# Variants of a minibinder against VapC

The target was the bacterial tRNA(fMet)-specific endonuclease VapC, and the starting design was a helical minibinder of 78 residues. All structures and binding outcomes here were computed, and none was measured at the bench.

Target sequence: MRVFDASSIIYGWDNYPIQMFPRLWLWLEDEIAAGRVGIPEVAYDEVGHMSPDCHAWLKAAHVQVIDITEATLQAASAIKDMLGVQADAYHADGVDENDLLVIACASVHGHELVSDEKEQPVLPQNKKRYKIPAVCKQPGVMVPCANFLGYLKASNAVF

Starting design: MSINEDNPTKEELMDYVRELAGDRGIFDPAQGAEFRRLFRVRLSKYLMAGAFVNAQMERARRADGTYDVLGLLERMAR

A model of the two together, with the target as the first chain:
Amino acid sequence: MRVFDASSIIYGWDNYPIQMFPRLWLWLEDEIAAGRVGIPEVAYDEVGHMSPDCHAWLKAAHVQVIDITEATLQAASAIKDMLGVQADAYHADGVDENDLLVIACASVHGHELVSDEKEQPVLPQNKKRYKIPAVCKQPGVMVPCANFLGYLKASNAVF
Amino acid sequence: MSINEDNPTKEELMDYVRELAGDRGIFDPAQGAEFRRLFRVRLSKYLMAGAFVNAQMERARRADGTYDVLGLLERMAR
């Protein structure tokens, strides 16, 4: 299964509008129906706040919304400790709490993550500034991560 | 009922819910508010912000303003 964060699905919604790319969204609807696409509940709620029309489309498509469990919270806490984030002291340039829950959700279920947060080929010295793709590559996380366009390219689908 | 308010366990919260609301596990708003406090203390060991707790309580909230707190705890245990 591929799980999407809010950044990736909103990127697709905004840059490949359904009115201009109807076959892309029909294809994605089939991927959802086949159970190959899901979204963690915190990311689903975030889409609802940031892009109500995108959220309405996901709801109508019956996307699998993945619950946050205590196993996910435990994994997120382990990642938080690895990054050195104490209490609510998240760095503005790095992952926030929702990002940790998204990464942890993919990790505990063995899913691949789709995110359009920036890649960091040169890692910051401060781990609190790691973004989702950098965190996914860390030892003890090891979550496969691609952006929206990378997801489409890997599908070999033709629209 | 005996619940460790500094570190409530899942079993303690389940027993608390069943003792007050039976097998249905439905809390009125006042019971929901006290449950939210205990639930936040439990989740604090995972270093999660109060916004997540509030979102989970909203997911448990029913149309009549009561809370399905047993269902919430069962989802969290999966």
């Amino acid at each position: 299964m591929r799980v999407f964060d809010a950044s990736s699905i909103i990127y697709g919604w905004d840059n490949y509008p359904i009115q201009m790319f109807p076959r892309l969204w029909l294809w994605l609807e089939d991927e959802i129906a086949a159970g190959r696409v899901g979204i963690p509940e915190v990311a689903y709620d975030e889409v609802g706040h940031m892009s109500p029309d995108c959220h309405a489309w996901l709801k109508a498509a019956h996307v699998q919304v993945i619950d946050i469990t205590e196993a996910t919270l435990q994994a997120a806490s382990a990642i938080k400790d690895m990054l050195g984030v104490q209490a609510d002291a998240y760095h503005a340039d790095g992952v926030d709490e929702n990002d940790l829950l998204v990464i942890a959700c993919a990790s505990v279920h063995g899913h691949e993550l789709v995110s359009d947060e920036k890649e960091q080929p040169v890692l910051p010295q401060n781990k609190k500034r790691y973004k989702i793709p950098a965190v996914c590559k860390q030892p003890g996380v090891m979550v496969p991560c691609a952006n929206f366009l990378g997801y489409l390219k890997a599908s070999n689908a033709v629209f | 009922m005996s619940i460790n308010e500094d570190n409530p366990t899942k079993e303690e919260l389940m027993d608390y819910v069943r003792e007050l609301a039976g097998d249905r596990g439905i809390f009125d708003p006042a019971q929901g508010a006290e449950f939210r406090r205990l639930f936040r203390v439990r989740l604090s060991k995972y270093l999660m912000a109060g916004a997540f707790v509030n979102a989970q309580m909203e997911r448990a909230r029913r149309a009549d303003g009561t809370y399905d707190v047993l269902g919430l705890l069962e989802r969290m245990a999966r």

The binder lay against the target helix bearing Glu70 and Leu73. Binder Leu43, Tyr46 and Phe52 gathered around that leucine, while binder Arg42, Tyr46 and Met76 met the glutamate. To one side, the binder loop containing Met48 reached target Glu97 and Leu101. Elsewhere, binder Gln56, Arg59, Arg75 and Arg78 faced an acidic patch formed by target Glu41 and Asp67.

## The acidic patch and neighboring contacts

In trial 1, changing arginine 59 to tyrosine and methionine 76 to asparagine was predicted to make binding far weaker than in the starting design. Arg59 had formed salt bridges with target Glu41 and Asp67, and Met76 had rested on target Thr69 and Glu70. The variant could not be placed reliably. Lost charge or lost packing could each have been responsible.

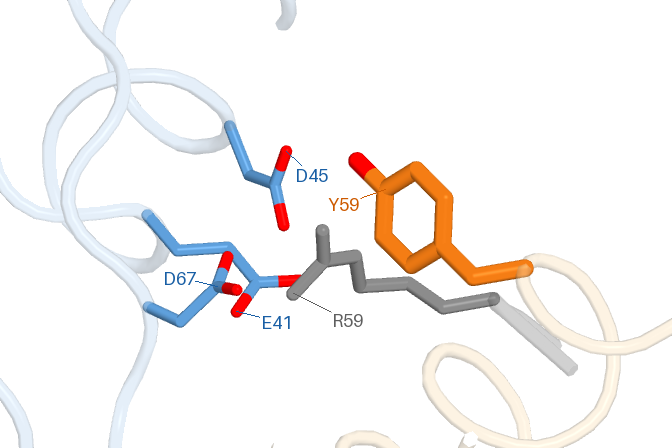
Arginine 59 to tyrosine beside target Glu41 and Asp67, with the old side chain gray, the new one orange and target residues blue. These views use one predicted model apiece and draw its polar contacts as dashes; some don't hold up in repeat predictions, and the text doesn't count them.

Trial 2 changed phenylalanine 52 to valine and glutamine 56 to arginine, and the variant performed far worse in prediction than the current lead. Phe52 had touched target Val42, Ile68, Leu73 and Leu101, while Gln56 had hydrogen-bonded to target Glu41. No dependable pose emerged. Valine may have been too small for that hydrophobic surface, although its effect was not isolated.

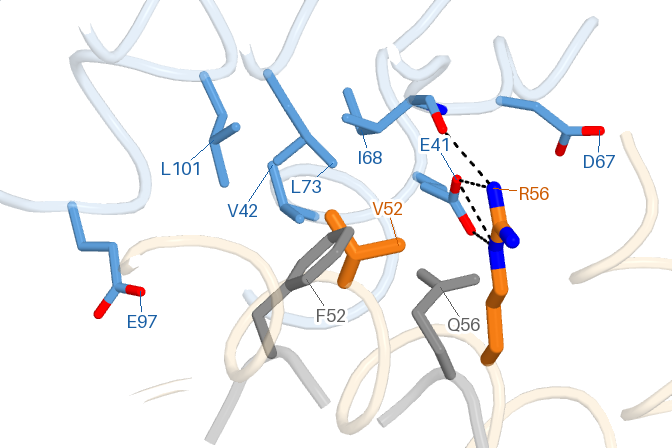
Phenylalanine 52 to valine and glutamine 56 to arginine, near target Glu41, Ile68 and Leu73.

The trial 3 variant, methionine 48 to aspartate with alanine 51 to arginine, was predicted to bind better and became the current lead. Met48 had packed against target Ala76, Glu97 and Leu101. Binder Leu47 took over the latter two contacts, losing its backbone hydrogen bond to target Lys80. Asp48 sat near the like-charged target Asp88, and Arg51 made no lasting contact, so the contacts did not readily explain the gain.

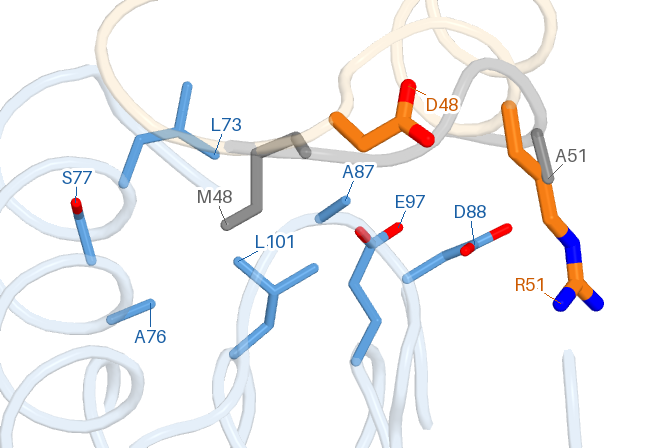
Methionine 48 to aspartate and alanine 51 to arginine, with target Asp88, Glu97 and Leu101.

With arginine 42 to proline and arginine 59 to lysine in trial 4, modelled recognition of the target was far poorer. Arg42 had paired with target Glu70, and Arg59 with the acidic patch. The variant had no trustworthy placement. Proline may have distorted the binder's second helix, and lysine may have bridged two carboxylates less well than arginine.

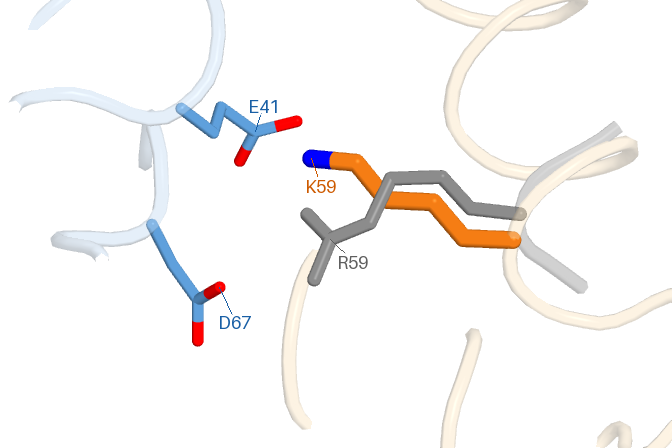
Arginine 59 to lysine, overlaid on the earlier pose beside target Glu41 and Asp67.

## Around target Leu73

When trial 5 changed tyrosine 46 to lysine and phenylalanine 52 to methionine, predicted affinity fell sharply. Both rings had covered target Leu73, with Tyr46 also reaching target Gln74 and Phe52 target Ile68. The new pose was uncertain, but flexible chains were plausibly poor substitutes for broad aromatic faces.

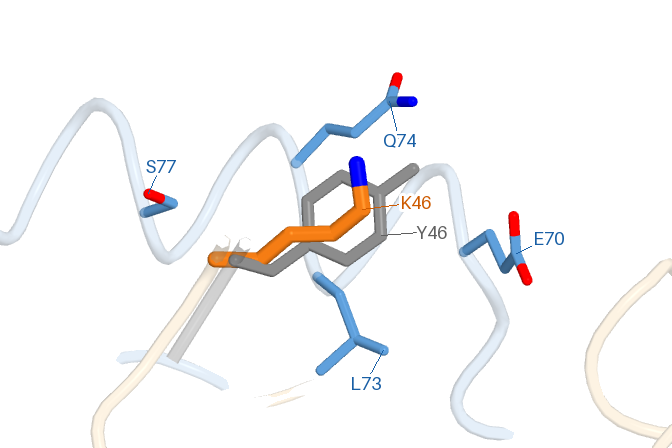
Tyrosine 46 to lysine near target Glu70, Leu73 and Gln74.

Introduced alone in trial 6, phenylalanine 52 to tyrosine severely impaired computed binding. The ring still met target Ile68 and Leu73 and added Thr69. However, binder Leu43 lost target Leu73, and binder Met76 lost its packing against target Thr69 and Glu70. Accommodating a hydroxyl in this largely nonpolar site apparently disturbed the neighbors.

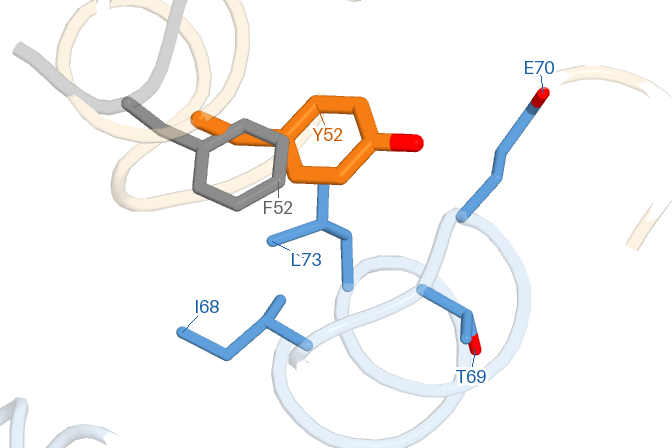
Phenylalanine 52 to tyrosine near target Ile68, Thr69 and Leu73, with the old binder overlaid on the new pose.

In trial 7, changing leucine 43 to arginine was predicted to weaken binding greatly. Leu43 had lain against target Glu70 and Leu73, and the variant found no reliable pose. Despite the nearby glutamate, a long charged side chain probably fitted poorly over the target leucine.

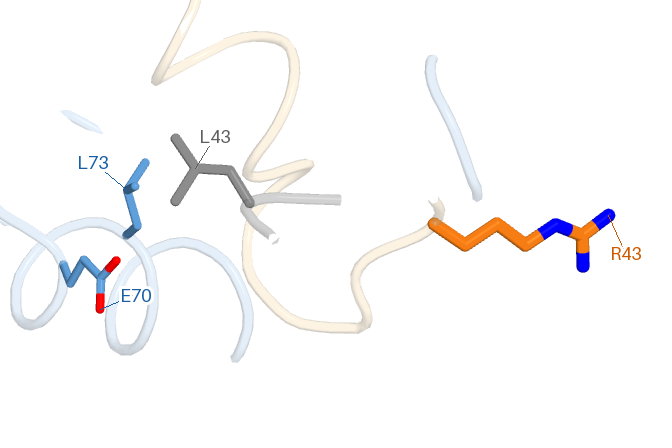
Leucine 43 to arginine, overlaid on the earlier pose beside target Glu70 and Leu73.

## Along target Asp67 to Glu70

The methionine 76 to leucine variant of trial 8 performed on par with the current lead in prediction and was not kept. Leucine preserved the packing against target Thr69 and Glu70 and the backbone hydrogen bond to Glu70. Either nonpolar side chain seemed adequate.

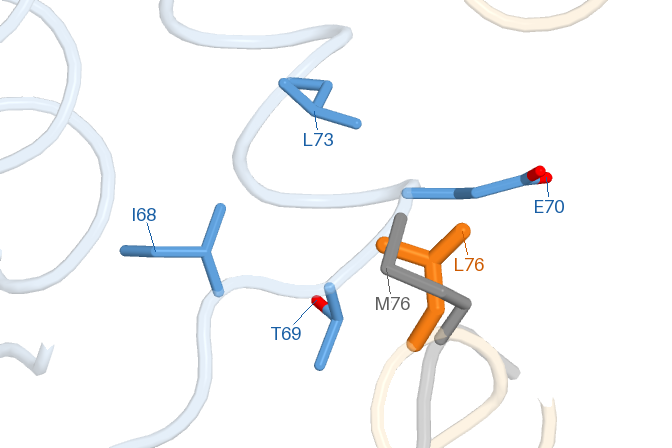
Methionine 76 to leucine beside target Thr69 and Glu70.

The trial 9 variant, arginine 59 to leucine, was predicted to bind far worse. Leucine could not replace the salt bridges to target Glu41 and Asp67, and no convincing complex formed. This single change suggested that losing Arg59 could have been enough to explain trials 1 and 4.

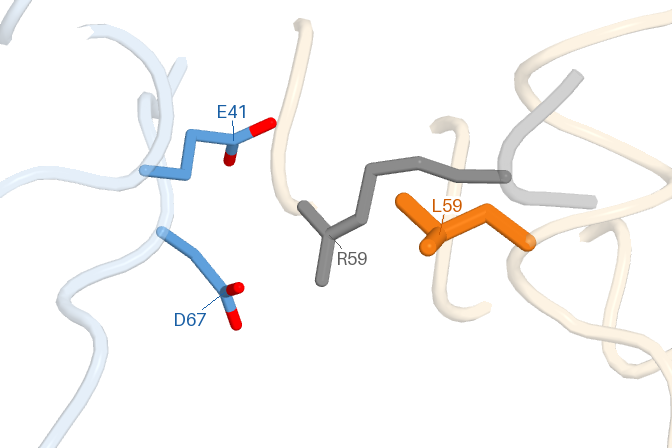
Arginine 59 to leucine, overlaid on the earlier pose near target Glu41 and Asp67.

With leucine 43 to methionine in trial 10, modelled recognition was about equal to that of the current lead, which stayed in place. Methionine gave up contact with target Glu70 but still covered Leu73. Together with trial 7, this pointed to a preference for a hydrophobic side chain here.

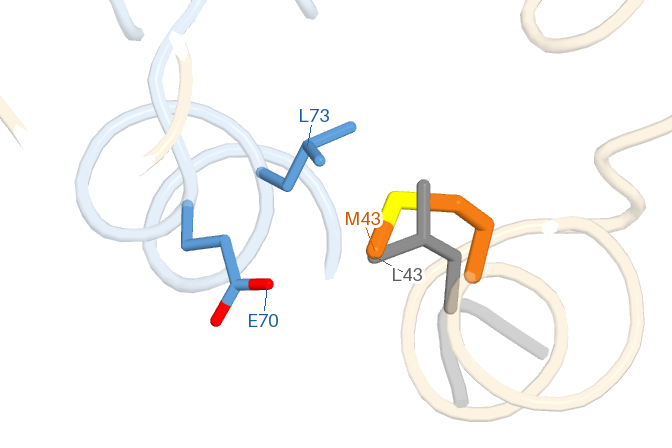
Leucine 43 to methionine beside target Glu70 and Leu73.

When trial 11 changed lysine 10 to leucine, predicted affinity rose, and the change was carried forward. Lys10, on the binder's first helix, had made no stable contact, whereas leucine packed against target Glu70. Binder Tyr46 also regained a hydrogen bond to Glu70, and binder Phe52 regained target Leu101. Leucine may have steadied the glutamate by resting on its nonpolar stem.

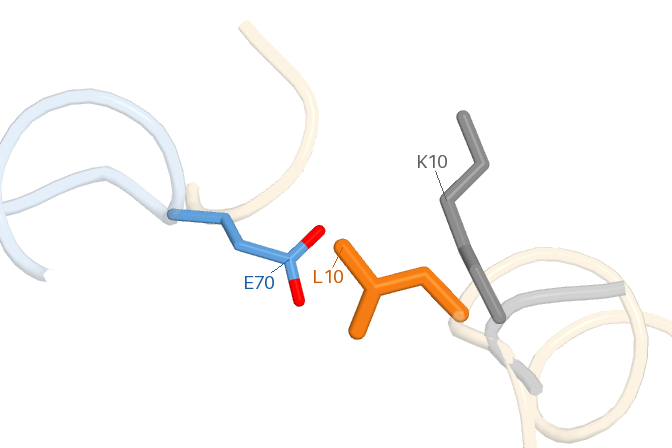
Lysine 10 to leucine beside target Glu70.

Introduced together in trial 12, glutamine 56 to tyrosine and methionine 76 to asparagine greatly impaired computed binding. Gln56 had hydrogen-bonded to target Glu41, and Met76 had touched target Thr69, Glu70 and Leu73. With the pose unresolved, a bulky ring at 56 and a short polar group at 76 both remained possible causes.

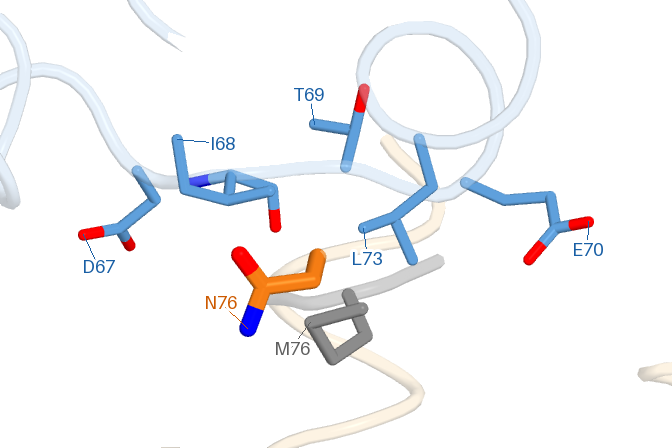
Methionine 76 to asparagine near target Thr69, Glu70 and Leu73.

## The binder's second helix and adjoining loop

In trial 13, changing alanine 49 to serine was predicted to make binding much weaker. Ala49 had no persistent target contact, and the variant could not be positioned with confidence. The contacts offered no explanation, though altered loop shape was a possibility.

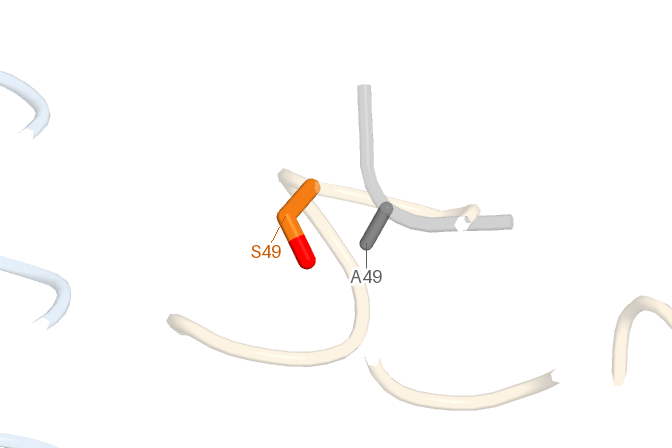
Alanine 49 to serine, overlaid on the earlier pose, with no target residue close enough to draw.

Trial 14 changed tyrosine 46 to histidine and aspartate 48 to histidine, and the variant fared far worse in prediction. Tyr46 had hydrogen-bonded to target Glu70 and packed against Leu73 and Gln74, while Asp48 had sat near target Asp88. No clear pose resulted. Any relief of charge repulsion may have been outweighed by the smaller, more polar ring at 46.

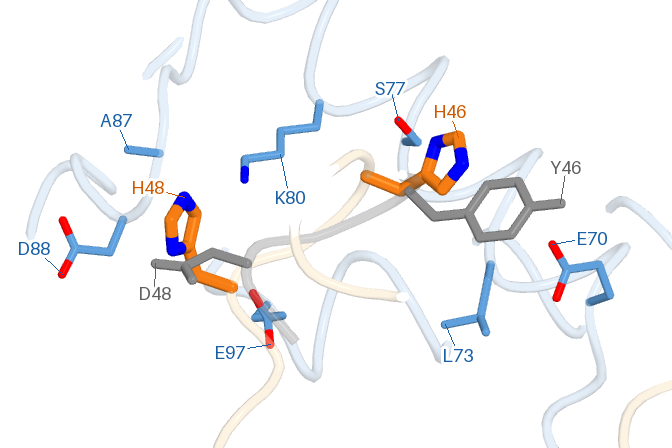
Tyrosine 46 and aspartate 48 each changed to histidine, near target Glu70, Leu73 and Asp88.

The trial 15 variant, tyrosine 46 to lysine alone, was predicted to bind far worse. Without the ring spanning target Glu70, Leu73 and Gln74, the binder had no settled placement. A positive charge near the glutamate apparently could not make up for aromatic packing.

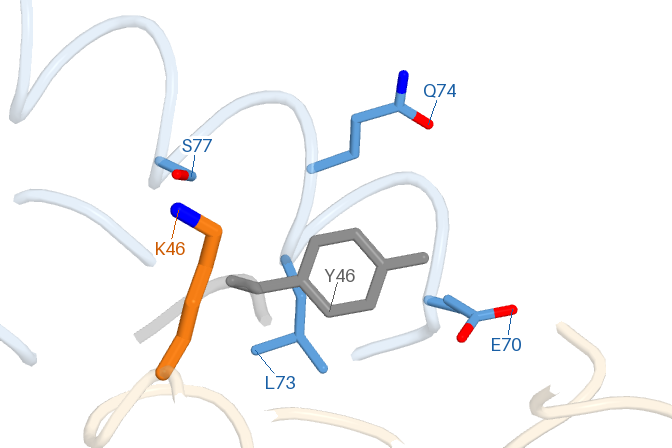
Tyrosine 46 to lysine, overlaid on the earlier pose near target Glu70, Leu73 and Gln74.

With arginine 42 to tyrosine in trial 16, modelled recognition improved, and this variant became the current lead. A hydrogen bond to target Glu70 replaced the salt bridge, and binder Asp48 gained a backbone hydrogen bond to target Glu97. Position 42 therefore seemed not to need a charge, and the stiffer tyrosine may have held its donor in place more easily.

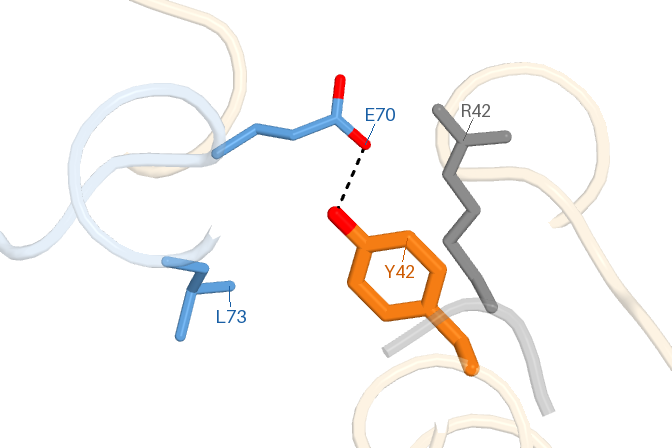
Arginine 42 to tyrosine beside target Glu70 and Leu73.

When trial 17 changed leucine 47 to histidine, predicted affinity fell. Histidine kept leucine's contacts with target Glu97 and Leu101 and added Ala76, but the backbone hydrogen bond between binder Asp48 and target Glu97 disappeared. A polar ring probably suited this partly hydrophobic surface less well, despite touching more residues.

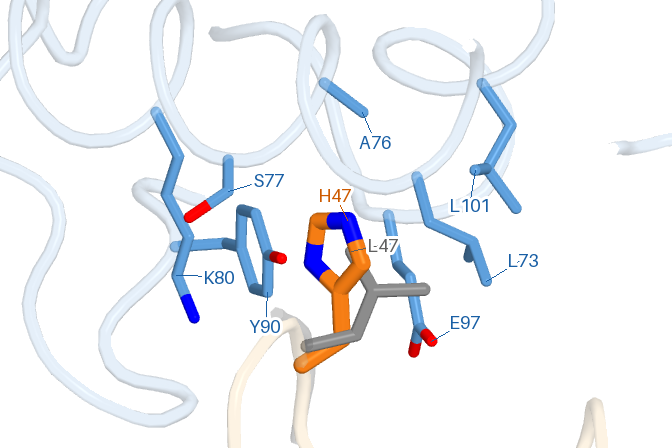
Leucine 47 to histidine near target Ala76, Glu97 and Leu101.

## The whole interface

The best design came from trial 16 and was predicted to bind far better than the start. It carried lysine 10 to leucine, arginine 42 to tyrosine, methionine 48 to aspartate and alanine 51 to arginine.

Final design: MSINEDNPTLEELMDYVRELAGDRGIFDPAQGAEFRRLFRVYLSKYLDAGRFVNAQMERARRADGTYDVLGLLERMAR

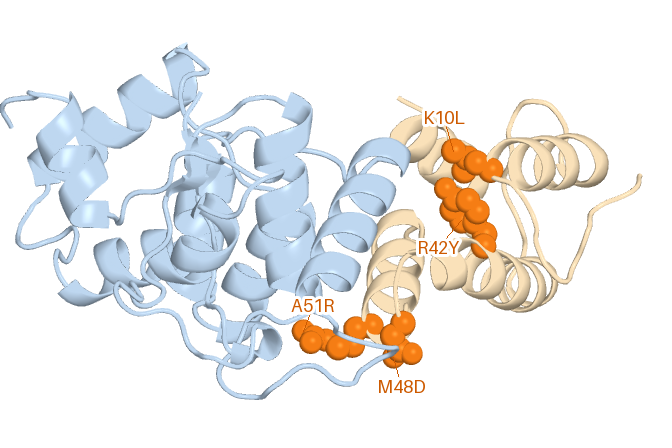
The final complex, with the target pale blue, the binder pale orange and side chains that differ from the start as orange spheres.

The predictions favored a hydrophobic cover over target Leu73, built from binder Tyr46, Phe52 and either leucine or methionine at 43 and 76, with binder Leu47 extending it to target Leu101. At target Glu70, they favored packing from binder Leu10 and a neutral hydrogen-bond donor, Tyr42. At target Glu41 and Asp67, they favored the charged binder Arg59, accompanied by Gln56, Arg75 and Arg78. Binder Asp48 and Arg51 were supported only as a pair.

The predictions argued against a positive charge at binder position 43 or 46, a hydroxyl added at 49 or 52, histidine at 47, and the loss of arginine at 59.